Side-chain chemistry of an antibody Fv against the XerC core-binding domain

A binder at this site has to cover a mostly helical surface where glutamates and arginines lie among exposed nonpolar side chains. Burying the nonpolar parts is generally favorable, but burying a charge without a partner is costly. The target is the core-binding domain of the tyrosine recombinase XerC from Escherichia coli O1:K1 / APEC, and the binder is an antibody Fv. Every structure and outcome here is computed, not measured.

Target sequence: TDLHTDVERYLRYLSVERQLSPITLLNYQRQLEAIIHFASENGLQSWQQCDVTMVRNFAVRSRRKGLGAASLALRLSALRSFFDWLV

Starting design: VH: QVQLVQSGAEVKKPGSSVKVSCKASGGTFDKYNDHWVRQAPGQGLEYLGYINPYLVVTNYNEKFKGRVTITADKSTSTAYMELSSLRSEDTAVYYCARWGFLFTYDEENYWGQGTMVTVSS VL: DVVMTQSPLSLPVTLGQPASISCRSSQSLTLDSGFTYLYWFQQRPGQSPRRLIYKVSNRDSGVPDRFSGSGSGTDFTLKISRVEAEDVGVYYCMQQFTLQITFGQGTKLEIK

Predicted structure:
Amino acid sequence: TDLHTDVERYLRYLSVERQLSPITLLNYQRQLEAIIHFASENGLQSWQQCDVTMVRNFAVRSRRKGLGAASLALRLSALRSFFDWLV
Amino acid sequence: QVQLVQSGAEVKKPGSSVKVSCKASGGTFDKYNDHWVRQAPGQGLEYLGYINPYLVVTNYNEKFKGRVTITADKSTSTAYMELSSLRSEDTAVYYCARWGFLFTYDEENYWGQGTMVTVSS
Amino acid sequence: DVVMTQSPLSLPVTLGQPASISCRSSQSLTLDSGFTYLYWFQQRPGQSPRRLIYKVSNRDSGVPDRFSGSGSGTDFTLKISRVEAEDVGVYYCMQQFTLQITFGQGTKLEIK
């Protein structure tokens, strides 16, 4: 499927072109792992199927699972950067 | 089906270096971490480090930082682990292992046969 | 570094009886997202290790369902519901939560 392929390409972009540290890459990988899990649960086969409603639902779910406001803001910023990169 | 085949056993003198190779054959998956683990005789497993050739990332166990170097040649699907300034306590079986780097997908889990490295005067 | 402590270190078991191995980490292995980076490996005599369980409770392909993993936070357990002769070997827990990946000391399972 394209879900993991796009994330793998994004992580390579972050590593090779942006030269982010291994710990920073691990943190991004973990945030994107959460969204892949959510996307898979909702039957997505590609990121083109992900709309703003799904992102809002992911944010709501993250808050219900106890993610604090600052951590959620960082997670959403990471996701926005990923989606902007896909376009 | 992937097989990891390691280079043969080595006998080394203290102060020298050893470089162990780990070649994948029958390959399918090209986005992975190549891990290195060692086991001294009668002892448990000790982690050394990994390389992710796709991301161009290495990570080393701090205990071995400065003595261990992990590299990869993507064209030959071979990873290498070099340990320098060998001591008698480095005598161990050295294993390579491979699995995918996205933790939501554990698609591959392969281990090499091990390479015995003996350090003696 | 995250210290992984296994107990017992030696586990003699009668064939057909259950076995249980404990692994305790010096810090939580769980992200805010709920994923827990705890793994179990088996090493049979004279063989390379193999992974049995990933992320606490997920069996790898080809691993018999008599093996199960459980736990959360810092306390984890590997269970074998009925020990068979082929289960003899050393079992290791491992954490991959930090970049400094660490193993437990190992638990040697033997048939009495």
């Amino acid at each position: 499927t394209d879900l993991h392929t796009d994330v793998e390409r994004y992580l390579r972009y972050l590593s090779v072109e942006r030269q982010l540290s291994p710990i920073t890459l691990l943190n991004y990988q973990r945030q994107l792992e959460a969204i892949i899990h959510f996307a898979s649960e909702n039957g997505l086969q590609s990121w083109q199927q992900c709309d703003v409603t799904m992102v809002r639902n992911f944010a709501v779910r993250s808050r219900r699972k106890g993610l604090g406001a600052a951590s959620l803001a960082l997670r959403l910023s990471a996701l926005r950067s990923f989606f902007d990169w896909l376009v | 089906q992937v097989q990891l085949v390691q280079s043969g056993a080595e006998v080394k003198k203290p102060g020298s270096s050893v470089k162990v190779s780990c070649k994948a054959s029958g390959g399918t998956f090209d986005k992975y971490n190549d891990h290195w683990v060692r086991q001294a005789p009668g002892q448990g497993l000790e982690y050394l480090g990994y390389i992710n050739p796709y991301l161009v990332v290495t990570n080393y166990n701090e205990k071995f930082k400065g003595r261990v170097t992990i590299t990869a040649d993507k064209s030959t699907s071979t990873a290498y682990m070099e340990l320098s300034s060998l001591r008698s306590e480095d005598t161990a079986v050295y294993y390579c292992a491979r699995w995918g780097f996205l933790f939501t997908y554990d698609e591959e889990n392969y281990w090499g046969q091990g390479t015995m490295v003996t350090v003696s005067s | 570094d995250v210290v992984m402590t296994q107990s017992p270190l030696s586990l003699p078991v009668t064939l057909g009886q259950p076995a249980s191995i404990s692994c305790r980490s010096s810090q939580s292995l769980t992200l805010d997202s709920g994923f827990t980076y705890l793994y179990w490996f088996q090493q049979r005599p004279g063989q390379s290790p193999r992974r049995l369980i990933y992320k606490v409770s997920n069996r790898d392909s080809g691993v018999p369902d008599r093996f199960s993993g459980s736990g959360s936070g810092t306390d984890f357990t590997l269970k074998i519901s009925r020990v068979e002769a082929e289960d003899v070997g050393v079992y290791y827990c491992m954490q991959q939560f930090t970049l400094q990946i660490t193993f437990g000391q190992g638990t040697k399972l033997e048939i009495k």

Binder residues are marked HC for the heavy chain or LC for the light chain, and unmarked residues belong to the target. Numbering runs sequentially along each chain. Each trial modifies the incumbent, the best design so far, and its changes carry forward only if the variant replaces it.

Trial 1 changes D to S at HC positions 30 and 106, in CDR-H1 and CDR-H3. Neither aspartate has a lasting contact with the target. The variant is predicted to associate about as readily as the incumbent. The serines find no partner either, which suggests that these two charges contribute little.

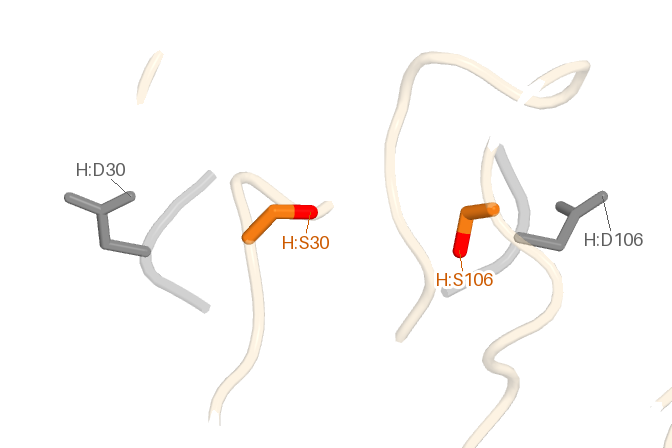
D to S at HC positions 30 and 106, with old side chains gray and new ones orange; target residues, blue in close-ups, are too distant to appear here. Here and below, any dashes link polar atoms that lie close in one sampled model; only those that persist from model to model count as bonds in the text.

Trial 2 changes V to L at HC position 57, F to I at HC position 101 and L to Y at HC position 102. The valine rests on P22, the phenylalanine's backbone hydrogen-bonds to Q29, and the leucine touches V7, E8 and Q29. The set is likely a wash. HC L57 meets L25, HC I101 lacks the backbone bond, and HC Y102 lies against L25 and L26 while bonding to the P22 backbone. The new contacts may simply offset the old.

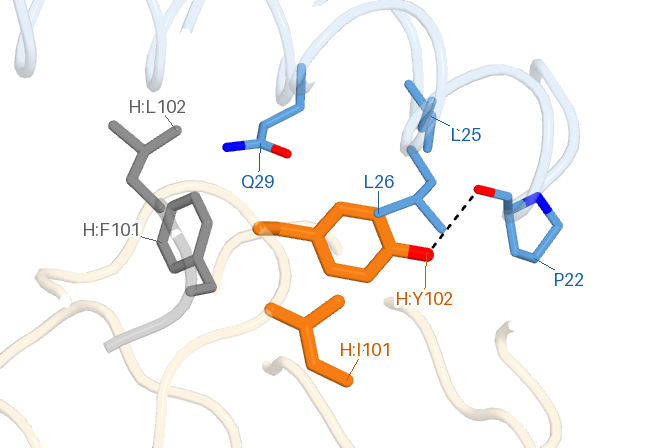
L to Y at HC position 102 and F to I at HC position 101 near P22, L25, L26 and Q29, with the old binder overlaid on the new pose.

Trial 3 changes F to S at HC position 103, F to K at LC position 35 and F to E at LC position 97. The first ring touches E33, the second E33 and H37, and the third R30. According to the prediction, the binder holds the target no better or worse. HC S103 hydrogen-bonds to E33, perhaps compensating as LC Y37 and LC K55 lose their bonds to it. LC E97 keeps a backbone bond to R30 that needs no ring.

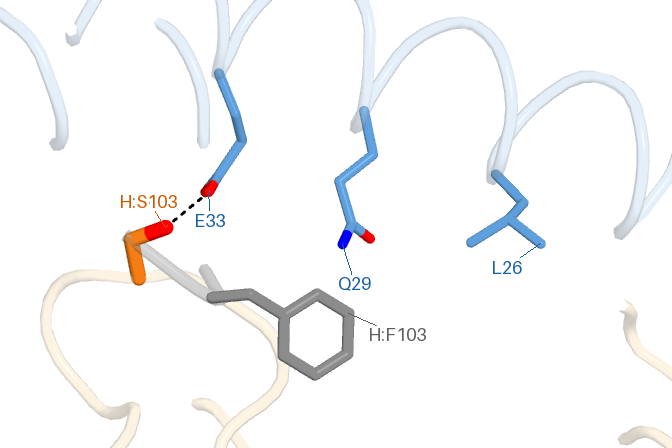
F to S at HC position 103, beside L26, Q29 and E33.

Trial 4 changes F to Y at LC position 35 and Y to R at LC position 37, both in CDR-L1. The phenylalanine covers E33 and H37, while the tyrosine leans on R30 and hydrogen-bonds to E33. Our model estimates that the pair diminishes binding. LC R37 forms a salt bridge with E33 but leaves R30, and LC Y35 only grazes H37. The ion pair may not repay the lost packing.

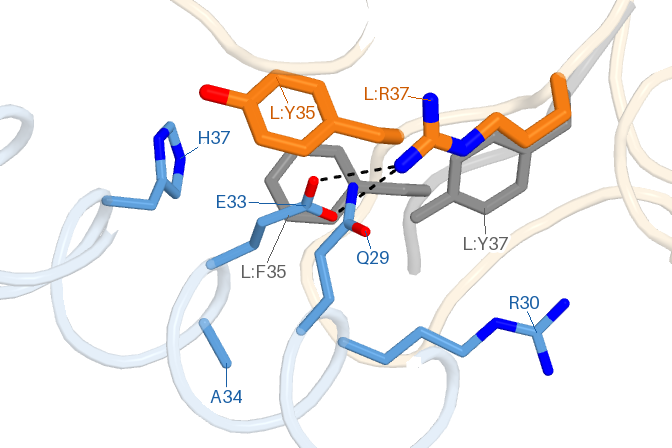
Y to R at LC position 37 and F to Y at LC position 35, near R30, E33 and H37.

Trial 5 changes F to P at HC position 103 and F to Y at LC position 35. Both rings touch E33, and the latter also H37. Predicted association stays about level with the incumbent's. Both replacements keep those contacts. Since LC Y35 is tolerated here, the arginine is the likelier cause of the decline in trial 4.

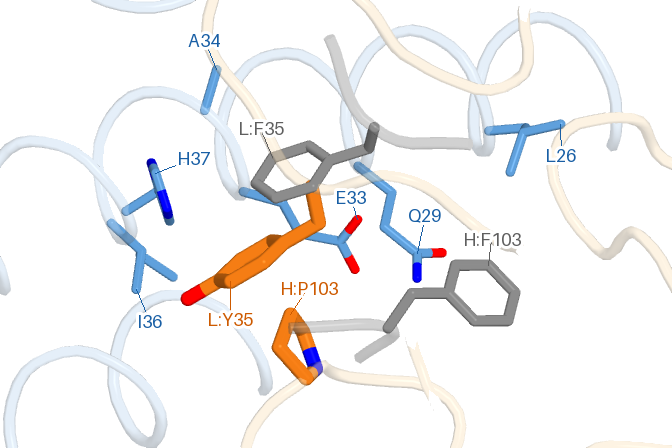
F to Y at LC position 35 and F to P at HC position 103, around E33 and H37.

Trial 6 changes F to K at HC position 101, whose backbone bonds to Q29, and F to H at LC position 35, over E33 and H37. This is likely a draw. Neither new residue keeps a stable contact, but the backbone of HC L102 takes over the bond to Q29, suggesting that CDR-H3 can adjust.

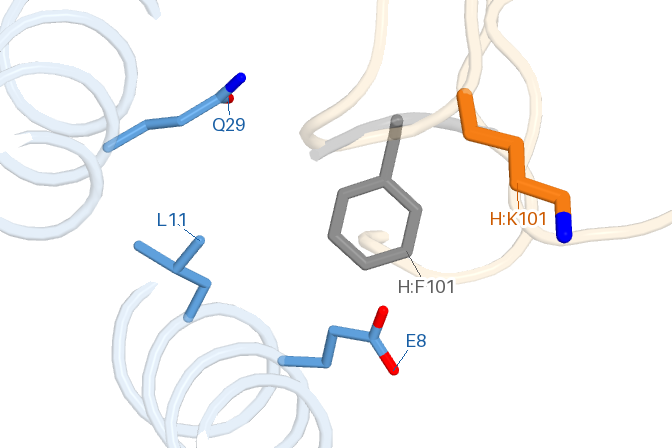
F to K at HC position 101, with E8, L11 and Q29.

Trial 7 changes F to T at LC position 35 and F to W at LC position 97. The first ring meets E33 and H37, the second R30. The prediction makes this binder worse at holding the target. LC W97 preserves the R30 contacts, but LC T35 hardly reaches E33, and the LC K55 salt bridge to E33 and HC F101 bond to Q29 disappear. Neither change can be blamed alone.

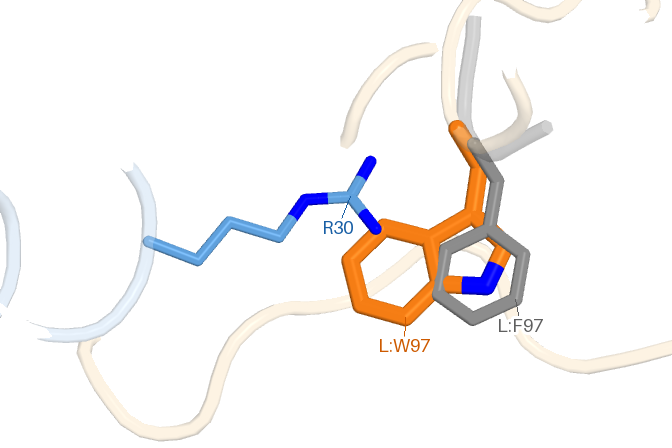
F to W at LC position 97, beside R30.

Trial 8 changes K to N at HC position 31 and T to Q at LC position 98. The lysine forms a salt bridge with E8, and the threonine skims R30. Our model estimates weaker binding. HC N31 still touches E8 but cannot pair with its charge, while LC Q98 remains peripheral. The missing bridge is a plausible cause, though CDR-H3 also sheds contacts.

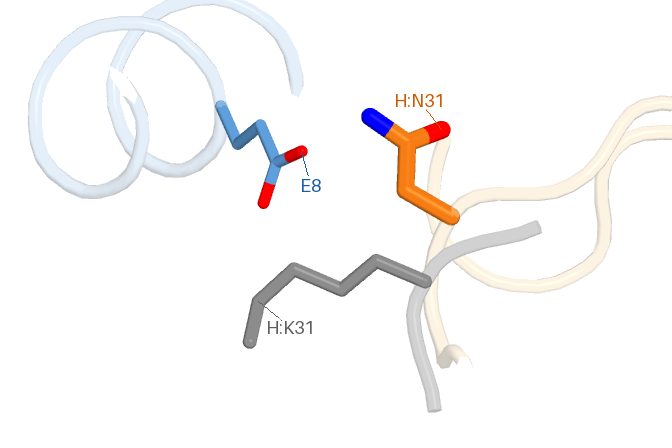
K to N at HC position 31, beside E8.

Trial 9 changes F to R at LC position 35, over E33 and H37, and L to F at LC position 99, which covers P22, I23 and L26. The variant is expected to associate less readily than the incumbent. LC R35 pairs with E33 and LC F99 covers the same patch, so the local contacts do not explain the decline. HC F101 and HC L102 both lose their hold on Q29, which may matter more.

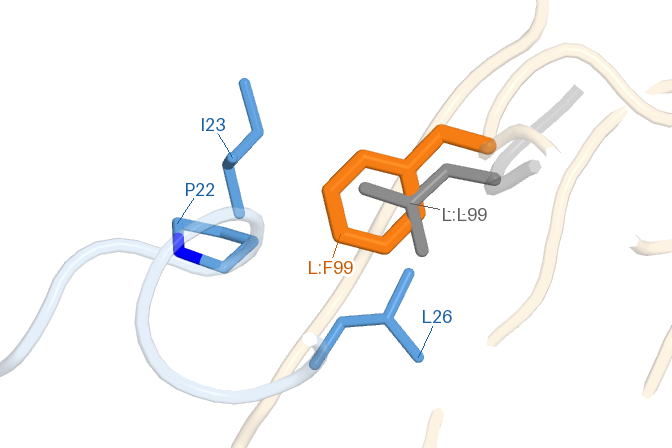
L to F at LC position 99, with P22, I23 and L26.

Trial 10 changes D to S at HC position 106 and E to N at HC position 107. Neither acid engages the target consistently. The pair likely makes no real difference. The replacements also stay free, and packing on V7 passes from HC L102 to HC F103, apparently an even exchange.

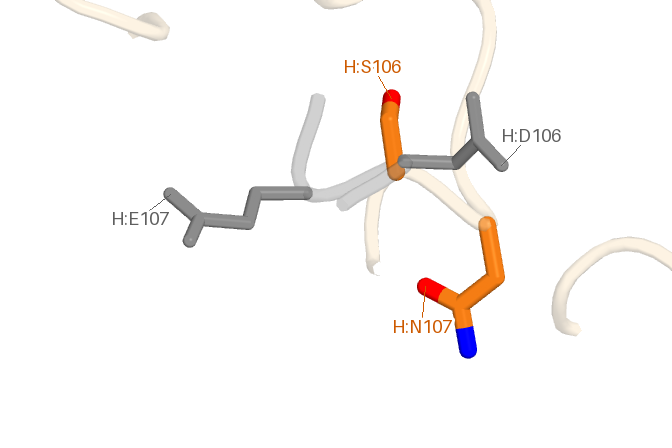
D to S at HC position 106 and E to N at HC position 107, with no target residue near enough to show.

Trial 11 changes Y to D at HC position 54, D to L at LC position 32 and S to N at LC position 33. The CDR-H2 tyrosine lies on E8 and R12, with a backbone bond to R12. The aspartate touches L67, and the serine brushes R75. According to the prediction, the binder is far worse at holding the target. No reliable bound structure emerges, so repulsion between HC D54 and E8 is only a guess at the cause.

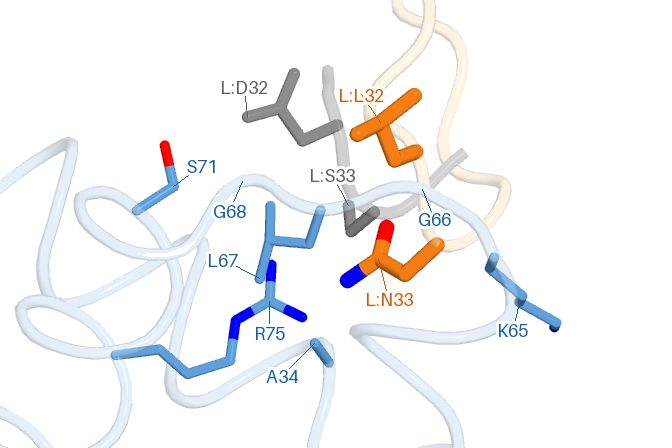
D to L at LC position 32 and S to N at LC position 33, near L67, S71 and R75.

Trial 12 changes L to E at LC position 31, S to W at LC position 33 and F to E at LC position 97. The leucine and phenylalanine press against R30, and the serine just reaches R75. Our model estimates that the set boosts binding, and it becomes the incumbent. LC E97 adds a salt bridge to R30, LC W33 lightly touches Q31, A34, L67 and R75, and LC E31 has no settled partner. Charge pairing may help, but LC E97 also appeared in trial 3 with neither bridge nor gain, so context seems to matter.

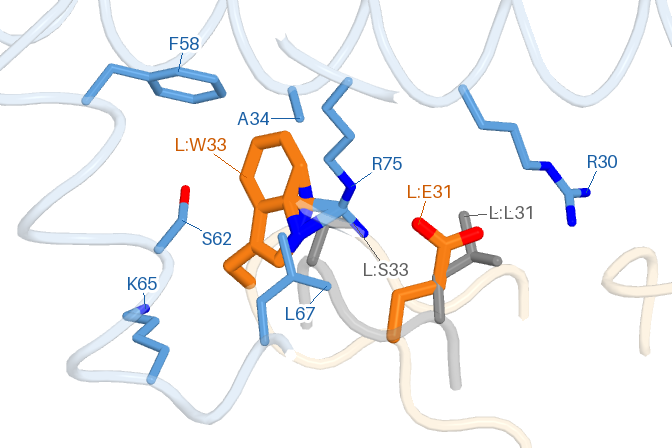
S to W at LC position 33 and L to E at LC position 31, near R30, A34, L67 and R75.

Trial 13 changes K to N at LC position 55, in CDR-L2, and E to Y at LC position 97. The old residues form salt bridges with E33 and R30, respectively. This is likely an improvement, and both changes carry forward. LC N55 leaves the interface, while LC Y97 lies along R30 and keeps the backbone bond. HC D106 no longer sits close to the like-charged E33, and the heavy chain gains packing on P22, L26 and Q29, which together may outweigh the lost bridges.

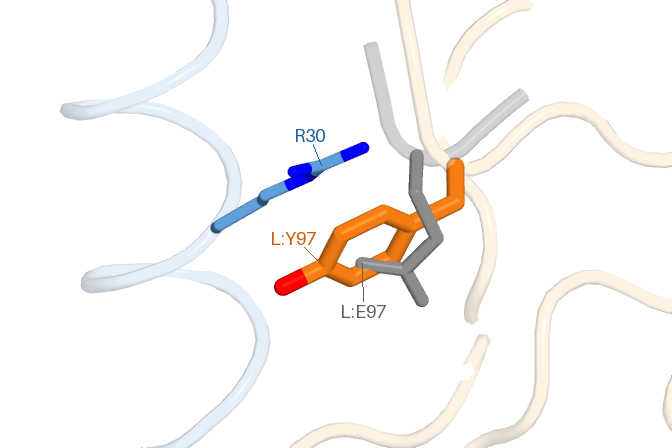
E to Y at LC position 97, beside R30.

Trial 14 changes F to A at HC position 103, which touches L26 and E33, and Y to F at LC position 97, against R30. The variant is predicted to associate about as readily as the incumbent. HC A103 retains a backbone bond to E33, and LC F97 retains both R30 interactions. The heavy-chain ring and light-chain hydroxyl both look dispensable.

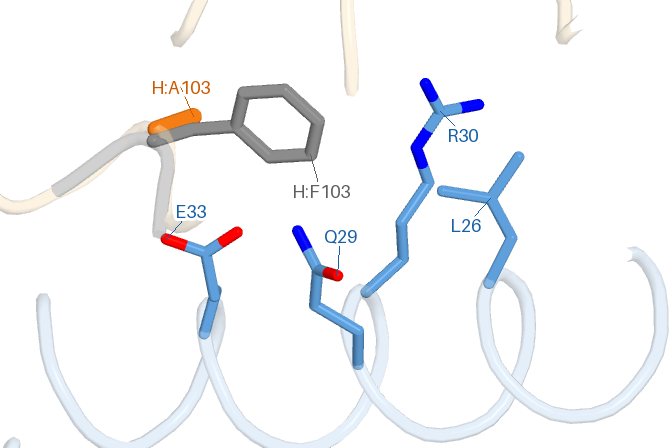
F to A at HC position 103, with L26, Q29, R30 and E33.

Trial 15 changes L to S at HC position 102 and D to Y at LC position 32. The leucine now sits among H4, E8, Q29 and E33, and the aspartate pairs with R75. The combination is likely a setback. HC S102 offers only a hydrogen bond to E33, while LC Y32 packs against S62, K65, G66 and L67 and bonds to their backbones. These gains seem not to replace the leucine's packing, the R75 bridge and the HC K31 bridge to E8, which also breaks.

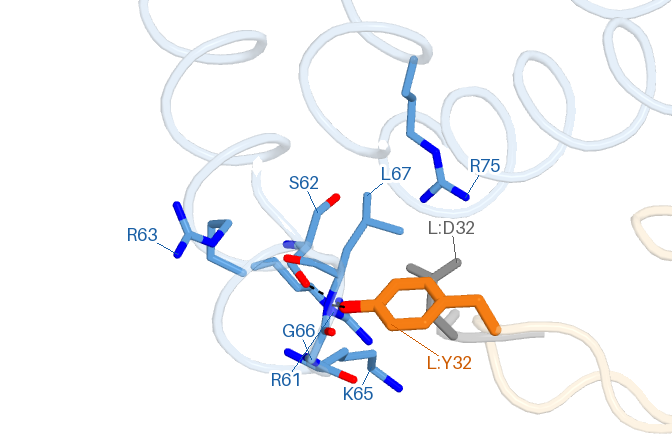
D to Y at LC position 32, near S62, K65, G66, L67 and R75.

Trial 16 changes F to W at HC position 101 and T to L at HC position 104. The phenylalanine touches E8 and bonds to Q29 through its backbone, and the threonine hydrogen-bonds to H4 and E33. The prediction makes this binder better at holding the target, and it becomes the incumbent. HC W101 spreads over E8, L11 and Q29, and HC L104 over E33, I36 and H37, each keeping its backbone bond. HC Y105 also reaches I36. Greater burial of nonpolar surface probably explains the joint gain.

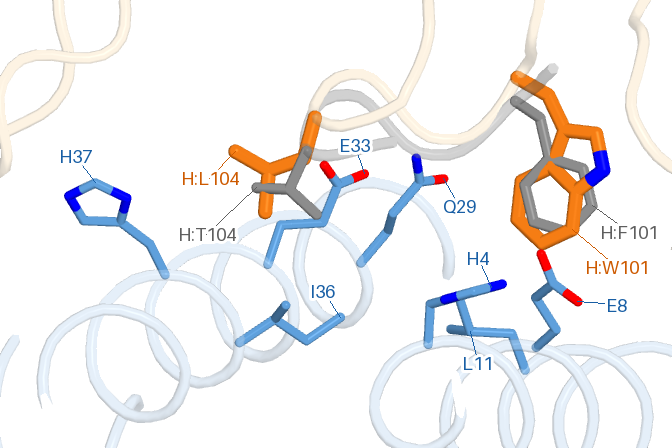
T to L at HC position 104 and F to W at HC position 101, with E8, L11, Q29, E33, I36 and H37.

Trial 17 changes L to T at HC position 55 and Y to D at LC position 97. The leucine covers L11 and R12 with a backbone bond to S15, and the tyrosine lies along R30. Our model estimates greatly diminished binding. It gives no dependable arrangement of the complex. Because an acid was tolerated earlier at LC position 97, suspicion falls tentatively on losing the leucine.

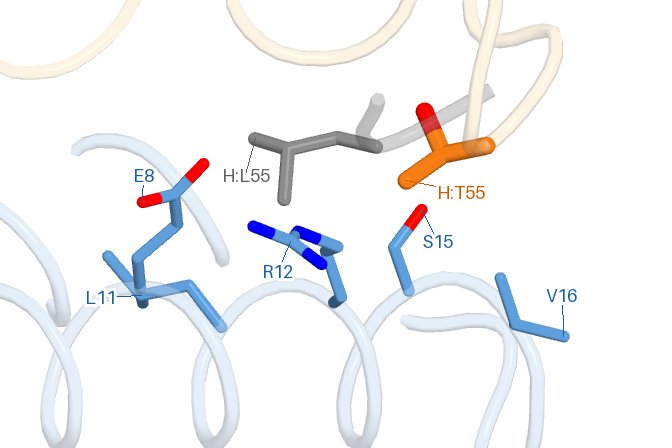
L to T at HC position 55, near L11, R12 and S15.

Trial 18 changes L to Y at HC position 104 and D to Y at LC position 32. The leucine touches E33, I36 and H37, while the aspartate meets L67 and pairs with R75. The variant is predicted to associate far less readily than the incumbent. HC Y104 reaches H4, I36 and H37 but gives up the backbone bond to E33, and LC Y32 rests on L67 and S71. As in trial 15, the bridges to R75 and E8 both vanish, a possible shared cause.

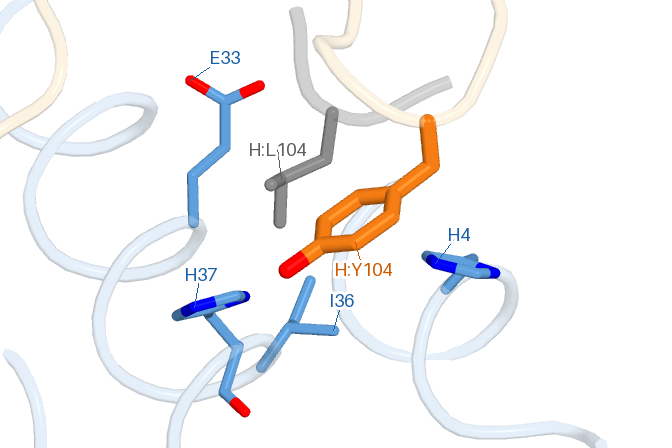
L to Y at HC position 104, with H4, E33, I36 and H37.

Trial 19 changes L to H at HC positions 55 and 102, and L to M at LC position 99. The first leucine covers L11 and R12, the second H4, E8, Q29 and E33, and the third P22, I23 and L26. This is likely a large setback. HC H55 and LC M99 keep their predecessors' contacts, but HC H102 shifts to E33 and I36. HC K31 loses its bridge to E8 and HC F103 its backbone bond to E33, so a displaced CDR-H3 may be responsible.

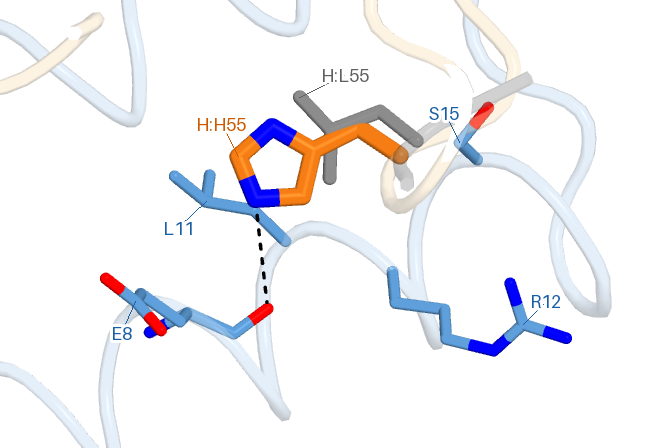
L to H at HC position 55, with E8, L11, R12 and S15.

The best design overall is the trial 16 variant, predicted to bind far better than the start. It carries HC W101 and HC L104, together with LC E31, LC W33, LC N55 and LC Y97. In its confidently modelled interface, LC E31 forms a salt bridge with R30, and LC W33 lies against E33, A34 and H37.

Final design: VH: QVQLVQSGAEVKKPGSSVKVSCKASGGTFDKYNDHWVRQAPGQGLEYLGYINPYLVVTNYNEKFKGRVTITADKSTSTAYMELSSLRSEDTAVYYCARWGWLFLYDEENYWGQGTMVTVSS VL: DVVMTQSPLSLPVTLGQPASISCRSSQSLTEDWGFTYLYWFQQRPGQSPRRLIYNVSNRDSGVPDRFSGSGSGTDFTLKISRVEAEDVGVYYCMQQYTLQITFGQGTKLEIK

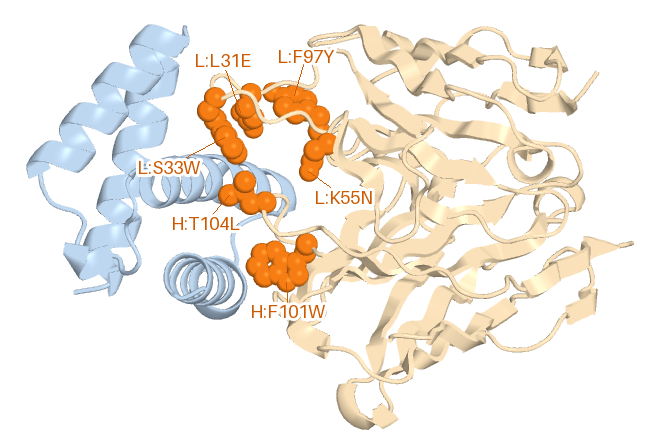
The final complex, with the target pale blue, the binder pale orange and side chains that differ from the start as orange spheres.

The predictions favor a nonpolar CDR-H3 anchored by backbone bonds to Q29 and E33, with tryptophan at HC position 101 and leucines at HC positions 102 and 104. Around it, they favor aromatic HC Y54 and aliphatic HC L55 over E8, L11 and R12, LC L99 on the P22, I23 and L26 patch, LC W33 near A34, and LC Y37 and LC Y97 against R30. The favored charge pairs are HC K31 with E8, LC E31 with R30 and LC D32 with R75. HC positions 30, 103, 106 and 107 appear permissive.

Because every trial combines changes, advice on single positions remains an inference. With that limit, the predictions argue against polar replacements for the interface leucines, an acid at HC position 54, tyrosine at HC position 104, and giving up the charge of HC K31 or LC D32. They also give no reason to trade an aromatic ring for an arginine that pairs with E33, which seems better served by packing and backbone hydrogen bonds.